The target is a bacterial UDP-N-acetylglucosamine kinase.

Target sequence: METEKKILIIAGPNGAGKTLFATQFLPNEANCATFINADLIAAGLSPFQPELAAVGAGRLMLGMMRDYVKRGESFAFETTLSGRGYVRSIPYWQEQGYRVELFFLRLRTPEMAIQRVKQRVLEGGHDVPEPVIRRRFEAGWRNFQTVYRDLVDDWRIYDNSTEAPVLIWRGNIDE

Starting minibinder sequence: MSDREKIAKEIKKLAKDPDPDFIREAFKKIYKEYSKKGVFSSLDNFLTIMMLIIFKVIPDPEVRINLYLIADQAKDDLN

The predicted pose of the binder on its target:
């Protein structure tokens, strides 16, 4: 079981702390060292040709996921889940023998998400417009509850409104 | 309106659709229609051109990644 290959989805609104969770909390808990971050890939490519850099980052991300699956290696990635593009991917990964686990980082309000993004921008991070944060906050939670929770093998909801994630609820295929 | 502008208009409409299966089928129809017009020379070229148009007309990076995933799935279906 602990040697089972896994795909870990770190989900939640902007400002929820997904990257910190993925890099500092999750490796100790889930024993998964590989984290694919599309935003970091894009930032590492040339800023002089942003159209080419963005397309290149997208192709690299798609290729990395495909290569890990081909090799049977575990990996993690983050998403707001505000889109449904992974709906086909998850059953496919399970068919390839992966256990797919979803970690949803919840904030208590969209205002908290907005404030955290604002602070991140002051510290040099990426900005996201407030209306976009609100839409993703609502859409990601809705998609998790109505679609993704029923697809994955294991899901956990953490309250990440404070300094450390607090597990609120957990379910799996037996529940 | 140019062929790429027509595709861009369709992508903007599809980006609002919640159904990934409908979007994927629509992307497949775009490939079939516009390959006849010489817009796409191969399935890899299709993915590249679709990603360029998506980047140009979809400002939200999360929506872009969602559409990139679906375009890649459409490419796999067509293969």
């Amino acid at each position: 079981m602990e040697t089972e290959k896994k795909i870990l989805i770190i989900a939640g609104p902007n400002g929820a702390g997904k990257t910190l969770f993925a890099t500092q909390f999750l490796p100790n808990e889930a024993n998964c060292a590989t984290f694919i971050n599309a935003d970091l890939i894009a930032a590492g490519l040339s800023p002089f040709q942003p159209e080419l850099a963005a397309v290149g980052a997208g192709r690299l991300m798609l290729g990395m996921m495909r290569d890990y699956v081909k090799r049977g290696e575990s990996f993690a990635f983050e998403t707001t889940l505000s889109g449904r593009g992974y709906v086909r991917s998850i059953p496919y990964w399970q068919e390839q023998g992966y256990r797919v686990e979803l970690f949803f980082l919840r904030l208590r309000t969209p205002e908290m998400a907005i404030q955290r993004v604002k602070q991140r921008v002051l510290e040099g991070g990426h900005d996201v417009p407030e209306p976009v944060i609100r839409r993703r906050f609502e859409a990601g939670w809705r998609n998790f509850q109505t679609v993704y929770r029923d697809l994955v093998d294991d899901w956990r909801i953490y309250d990440n409104s404070t300094e450390a994630p607090v597990l609120i609820w957990r379910g799996n295929i037996d529940e | 309106m140019s062929d790429r502008e027509k595709i861009a208009k369709e992508i903007k409409k599809l980006a609002k659709d919640p159904d990934p299966d409908f979007i994927r089928e629509a992307f497949k129809k775009i490939y079939k229609e516009y390959s006849k017009k010489g817009v796409f020379s191969s399935l890899d070229n299709f993915l590249t051109i679709m990603m360029l148009i998506i980047f140009k007309v979809i400002p939200d990076p999360e929506v872009r990644i969602n559409l990139y995933l679906i375009a890649d799935q459409a490419k796999d279906d067509l293969n």

All structures and effects on binding described here are computed predictions, not laboratory measurements.

## Variant 1

Pro18Ala and Leu52Asp together are predicted to strengthen binding over the starting design. Binder Leu52 rests against target Glu51 and Val55, and Pro18 grazes target Arg84. Neither replacement holds a steady contact, so the gain has no clear structural explanation. Both edits carry forward into the reference, the best design so far.

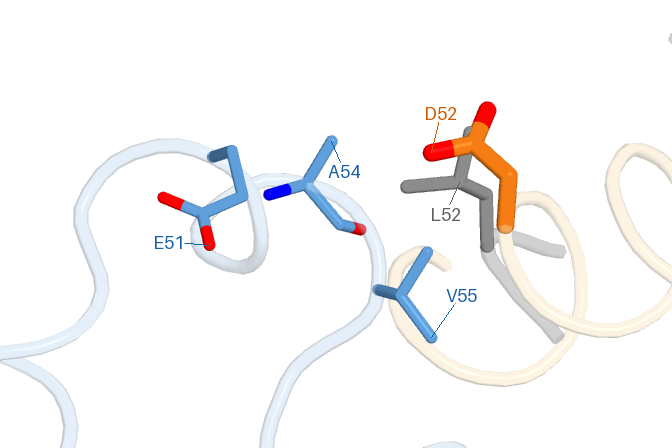
Leu52Asp, with the old side chain gray, the new one orange, and target Glu51, Ala54 and Val55 blue. Dashes in these pictures mark polar contacts in a single prediction; the description keeps to bonds found in a majority of the models.

## Variant 2

The sequence containing Pro20Gln and Tyr68Gln is predicted to bind far more loosely than the reference. Pro20 sits against target Arg84, and Tyr68 against target Gly58. Flexible, polar glutamines may replace these rings poorly, but the variant cannot be placed reliably on the target.

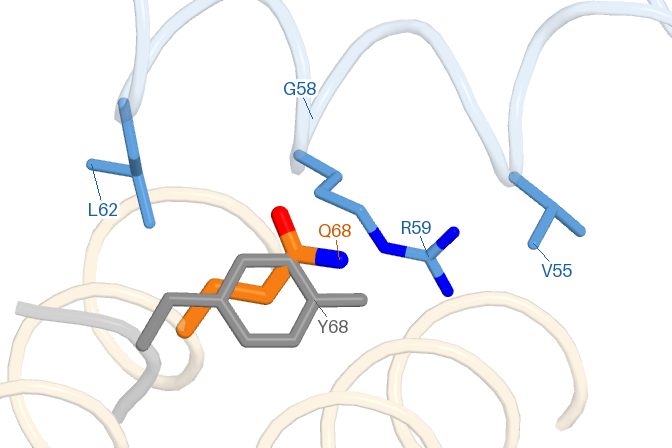
Tyr68Gln with target Val55, Gly58, Arg59 and Leu62.

## Variant 3

The computed outcome of Met51Glu and Ile70Met is a less stable complex. Glu51 forms a salt bridge with target Arg59 but gives up methionine's contact with target Leu62, while Met70 only brushes target Gly85, where isoleucine packed. The lost packing may outweigh the new charge pair.

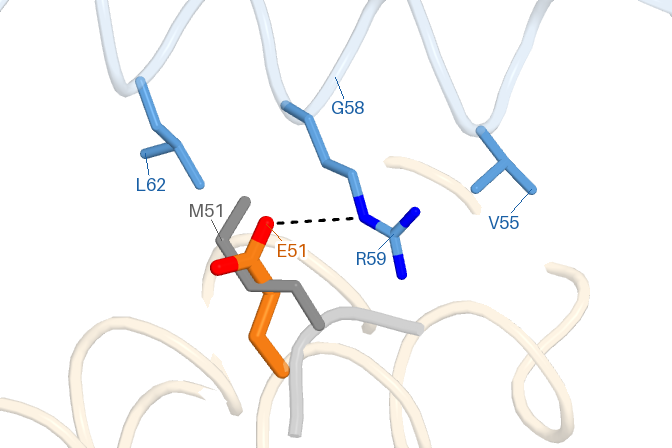
Met51Glu with target Arg59 and Leu62.

## Variant 4

The predicted affinity conferred by Asp52Glu and Leu69Ile roughly equals that of the reference. Neither acid at position 52 has a steady partner, and isoleucine keeps leucine's contacts with target Gly85 and Tyr86. These conservative edits are not kept.

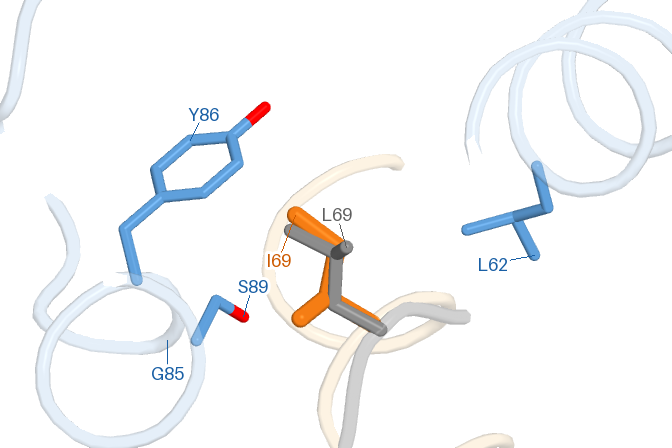
Leu69Ile with target Gly85 and Tyr86.

## Variant 5

Met51Trp and Asp77Glu are predicted to weaken binding. Glu77 preserves the salt bridge to target Arg88. The bulky Trp51 still touches target Arg59, but binder positions 51 and 72 both lose target Leu62, again suggesting that this hydrophobic side chain is worth covering.

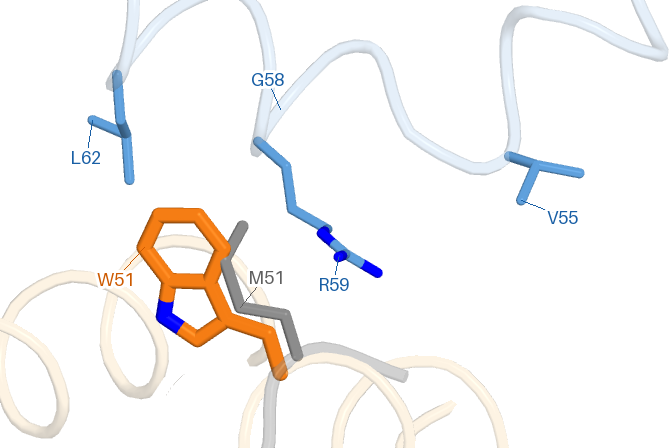
Met51Trp with target Arg59 and Leu62.

## Variant 6

The sequence containing Tyr68Phe and Asp77Glu is expected to bind more loosely. Phe68 still meets target Gly58, but Glu77 now hardly reaches target Arg88, which pairs with binder Asp21 instead. Either the missing hydroxyl or the longer acid could be responsible.

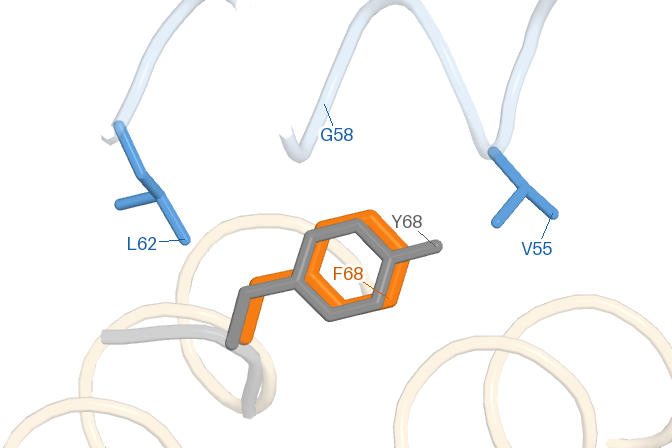
Tyr68Phe with target Val55, Gly58 and Leu62.

## Variant 7

The modelled outcome of Asp60Glu and Ile65Gln is a destabilized complex. The longer acid at position 60 loses its salt bridge to target Arg136. Gln65 settles on target Met61, bringing a polar amide into a largely nonpolar patch that isoleucine touched lightly. Both changes are plausible costs.

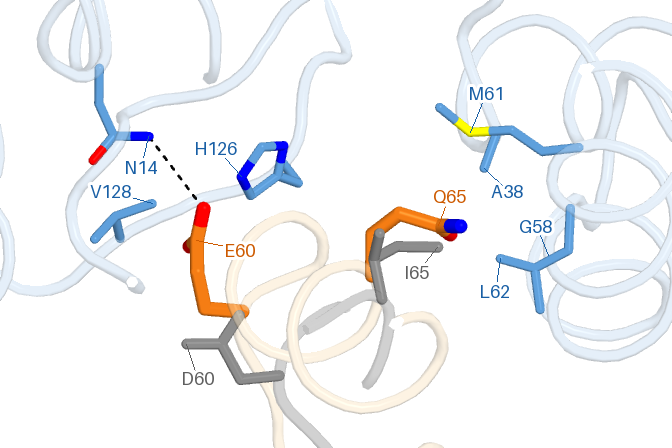
Ile65Gln and Asp60Glu with target Ala38, Gly58, Met61 and His126.

## Variant 8

The predicted affinity conferred by Asn66Phe and Asp77Asn falls far below that of the reference, and no dependable arrangement of the complex emerges. In the reference, Asn66 hydrogen-bonds to the backbone of target Arg84 and Gly85, and Asp77 pairs with target Arg88. A phenyl ring cannot make those hydrogen bonds, and asparagine lacks the charge for that pair.

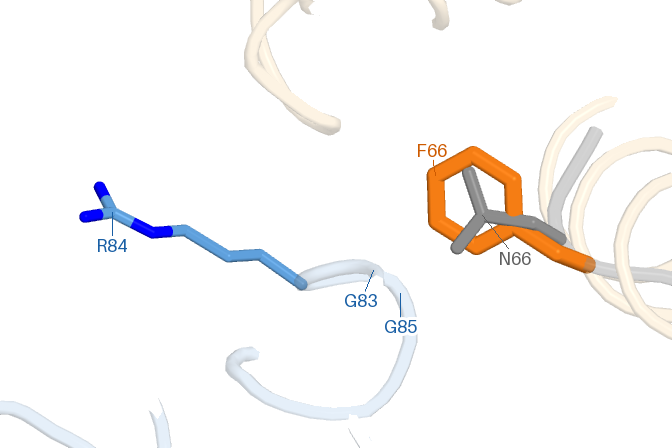
Asn66Phe with target Gly83, Arg84 and Gly85.

## Variant 9

Pro20Tyr and Asp77Glu are computed to weaken binding. Glu77 retains the bridge to target Arg88, while Tyr20 extends proline's contact with target Arg84 onto Gly85. Binder Asn66 and Ile70 each lose a contact with that loop, so the larger ring may be crowding its neighbours.

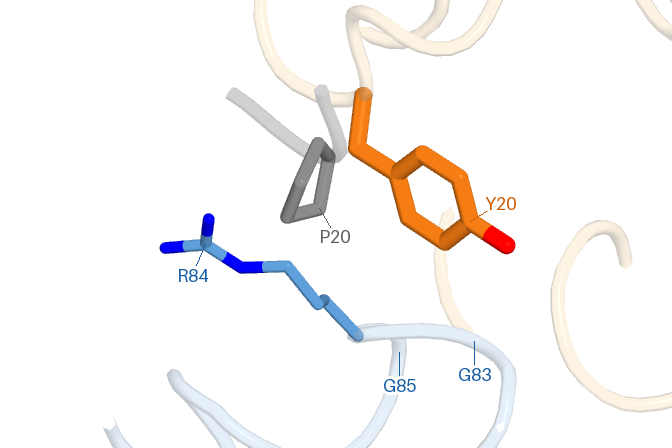
Pro20Tyr with target Gly83, Arg84 and Gly85.

## Variant 10

The sequence containing Pro20Asp and Asn66Glu is predicted to bind more loosely. Asp20 gains hydrogen bonds to the backbone of target Arg84 and Gly85, while Glu66 loses those that asparagine made. Bonding to the same loop from another position apparently does not compensate.

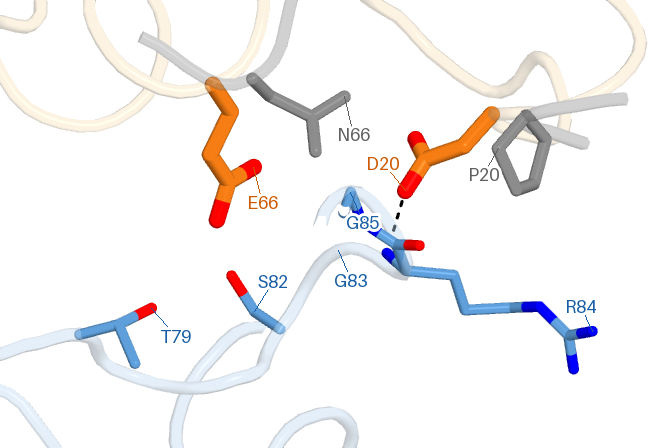
Asn66Glu and Pro20Asp with target Gly83, Arg84 and Gly85.

## Variant 11

The computed outcome of Leu69Ala and Ile70Val is a much less stable complex, with no trustworthy geometry. In the reference, both residues lie against target Gly85, and Leu69 also meets target Tyr86. Shrinking them together probably removes close packing against this stretch.

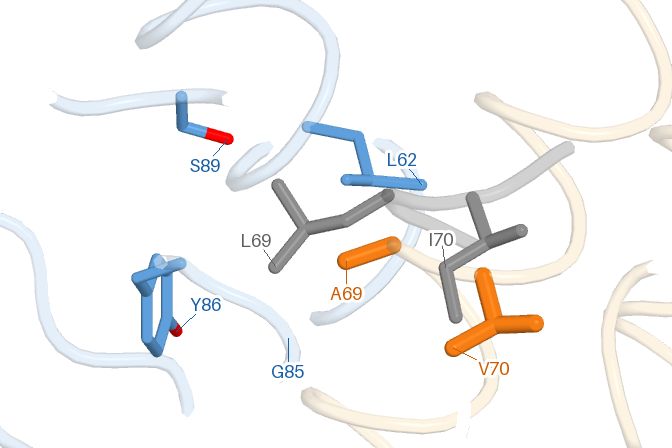
Leu69Ala and Ile70Val with target Gly85 and Tyr86.

## Variant 12

The modelled affinity conferred by Arg24Tyr and Thr48Val trails that of the reference. Tyr24 stays against target Arg88 and removes a repulsion between like charges, while position 48 remains marginal. However, binder Asn66, Leu69 and Ile70 lose contacts with target Arg84 or Gly85, which may outweigh that relief.

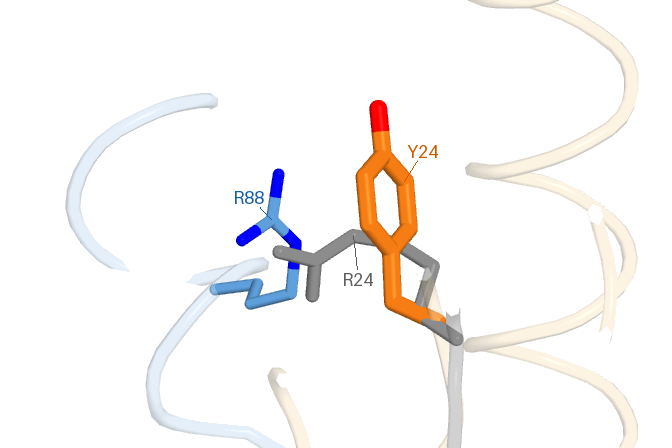
Arg24Tyr with target Arg88.

## Variant 13

Gln73Asn and Asp76Trp are predicted to leave binding about as it is. The shorter Asn73 loses hydrogen bonds to target Gly85 and Ser89, and Trp76 trades a salt bridge with target Arg66 for contact with target Tyr92. Gains and losses may cancel, and the reference stands.

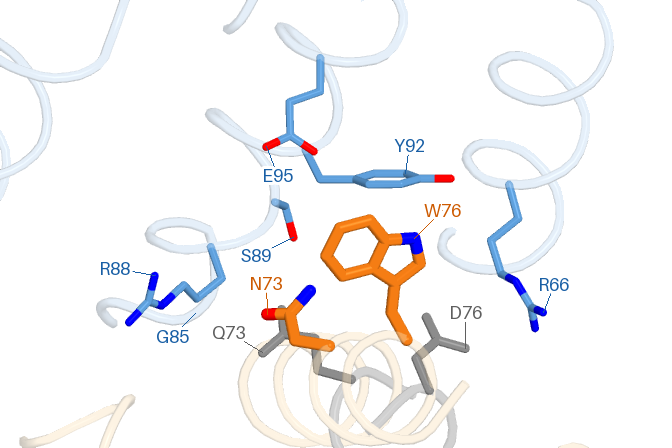
Gln73Asn and Asp76Trp with target Arg66, Gly85, Ser89 and Tyr92.

## Variant 14

The sequence containing Phe55Asp and Asp72Tyr is predicted to bind more tightly. Binder Phe55 only skimmed the surface, whereas Asp55 rests on target Val55 and pairs with target Arg59. Tyr72 keeps touching target Arg66 without the salt bridge, and binder Ile65 gains target Gly58 and Leu62. The new charge pair and packing may explain the gain, and both edits enter the reference.

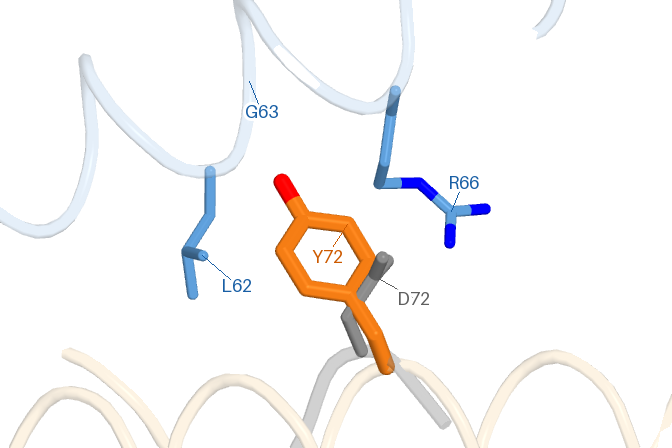
Asp72Tyr with target Leu62, Gly63 and Arg66.

## Variant 15

The modelled outcome of Leu69Gln and Tyr72Arg is a greatly destabilized complex. Gln69 keeps leucine's partners and adds a hydrogen bond to target Gly85, but places a polar group beside target Leu62. Arg72 brings positive charge close to target Arg66, which loses its bridge to binder Asp76. Repulsion and the cost of burying an amide could both contribute.

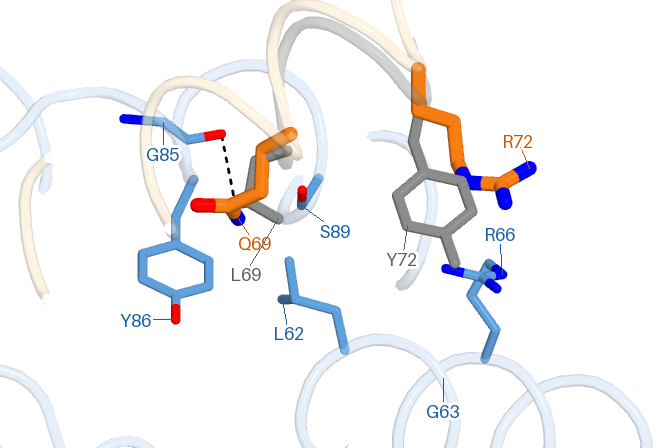
Leu69Gln and Tyr72Arg with target Leu62, Arg66, Gly85 and Tyr86.

## Variant 16

The predicted affinity conferred by Tyr72Glu and Gln73Asp exceeds that of the reference. Glu72 restores a salt bridge from this position to target Arg66, taking over from binder Asp76. Asp73 gives up a hydrogen bond to target Gly85 but stays against target Arg88. Acids likely suit this arginine-rich surface, and both edits are kept.

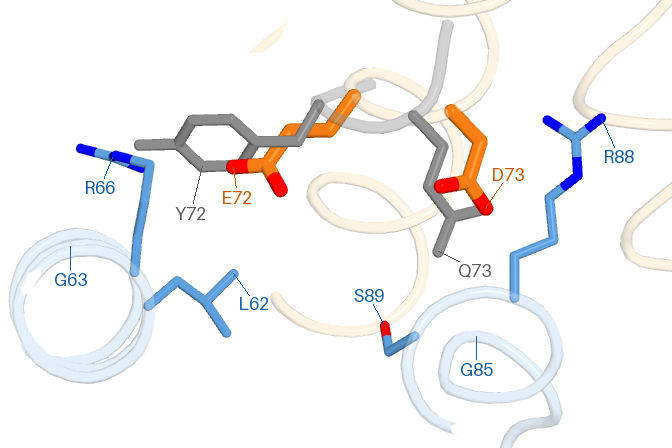
Gln73Asp and Tyr72Glu with target Arg66, Gly85 and Arg88.

## Variant 17

Glu62Val and Tyr68Arg are predicted to weaken binding sharply, leaving the binder's placement uncertain. In the reference, Glu62 hydrogen-bonds to target Thr80 and Ser82, which valine's side chain cannot do. Tyr68 lies against target Arg59 and Leu62, where another positive charge would probably be unwelcome.

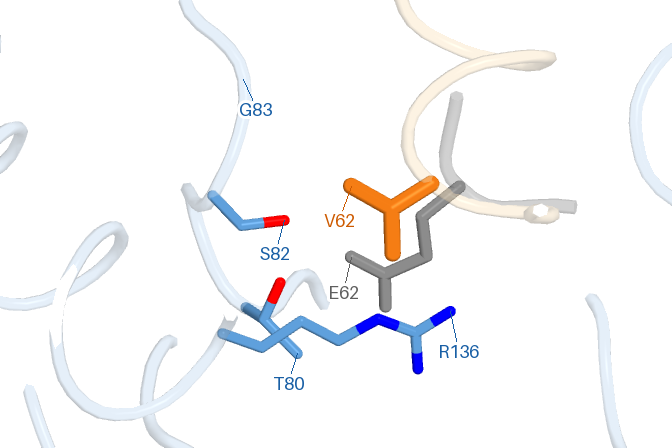
Glu62Val, laid onto the earlier design's pose, with target Thr80, Ser82 and Arg136.

## Variant 18

The sequence containing Arg64Gln and Glu72Ala is expected to bind far more loosely. Gln64 exchanges contact with target Val55 for a hydrogen bond to the backbone of target Gly58, and Ala72 loses the bridge to target Arg66. Tyrosine was tolerated at position 72 without that bridge, so the cost may come from losing contact altogether, or from the edit at 64.

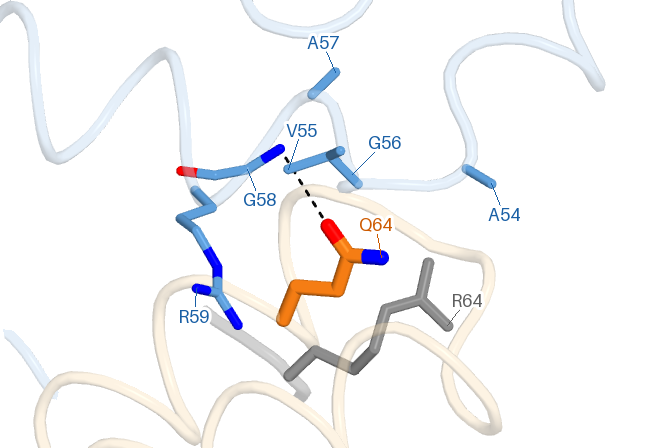
Arg64Gln with target Val55, Gly58 and Arg59.

## What the target wants

The best design is variant 16, predicted to bind far better than the start. It carries Pro18Ala, Leu52Asp, Phe55Asp, Asp72Glu (by way of tyrosine) and Gln73Asp.

Final sequence: MSDREKIAKEIKKLAKDADPDFIREAFKKIYKEYSKKGVFSSLDNFLTIMMDIIDKVIPDPEVRINLYLIAEDAKDDLN

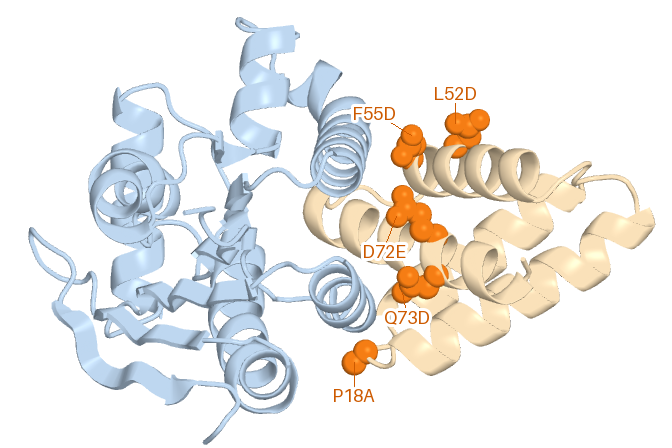
The final complex, with the target pale blue, the binder pale orange and side chains that differ from the start as orange spheres.

Because the edits come in pairs, each position's role is an inference. The predictions favor acids facing the target's arginines: binder Asp52 and Asp55 at Arg59, Glu72 at Arg66, Asp73 and Asp77 at Arg88, and Asp60 at Arg135 and Arg136. They also favor keeping binder Glu62 and Asn66, which hydrogen-bond to the target loop running from Thr80 to Gly85.

Close packing completes the favored interface. Binder Ile65, Tyr68 and Leu69 cover target Leu62, Pro20 and Ile70 rest on the target loop, and Met51 lies against target Arg59. Isoleucine also appears acceptable at position 69.

The predictions argue against adding positive charge at binder positions 68 and 72, shrinking the packing residues or making them polar, adding bulk at 20 or 51, and lengthening the acids at 60 or 77. A new salt bridge or hydrogen bond often fails to improve predicted binding when existing contacts are lost along the way.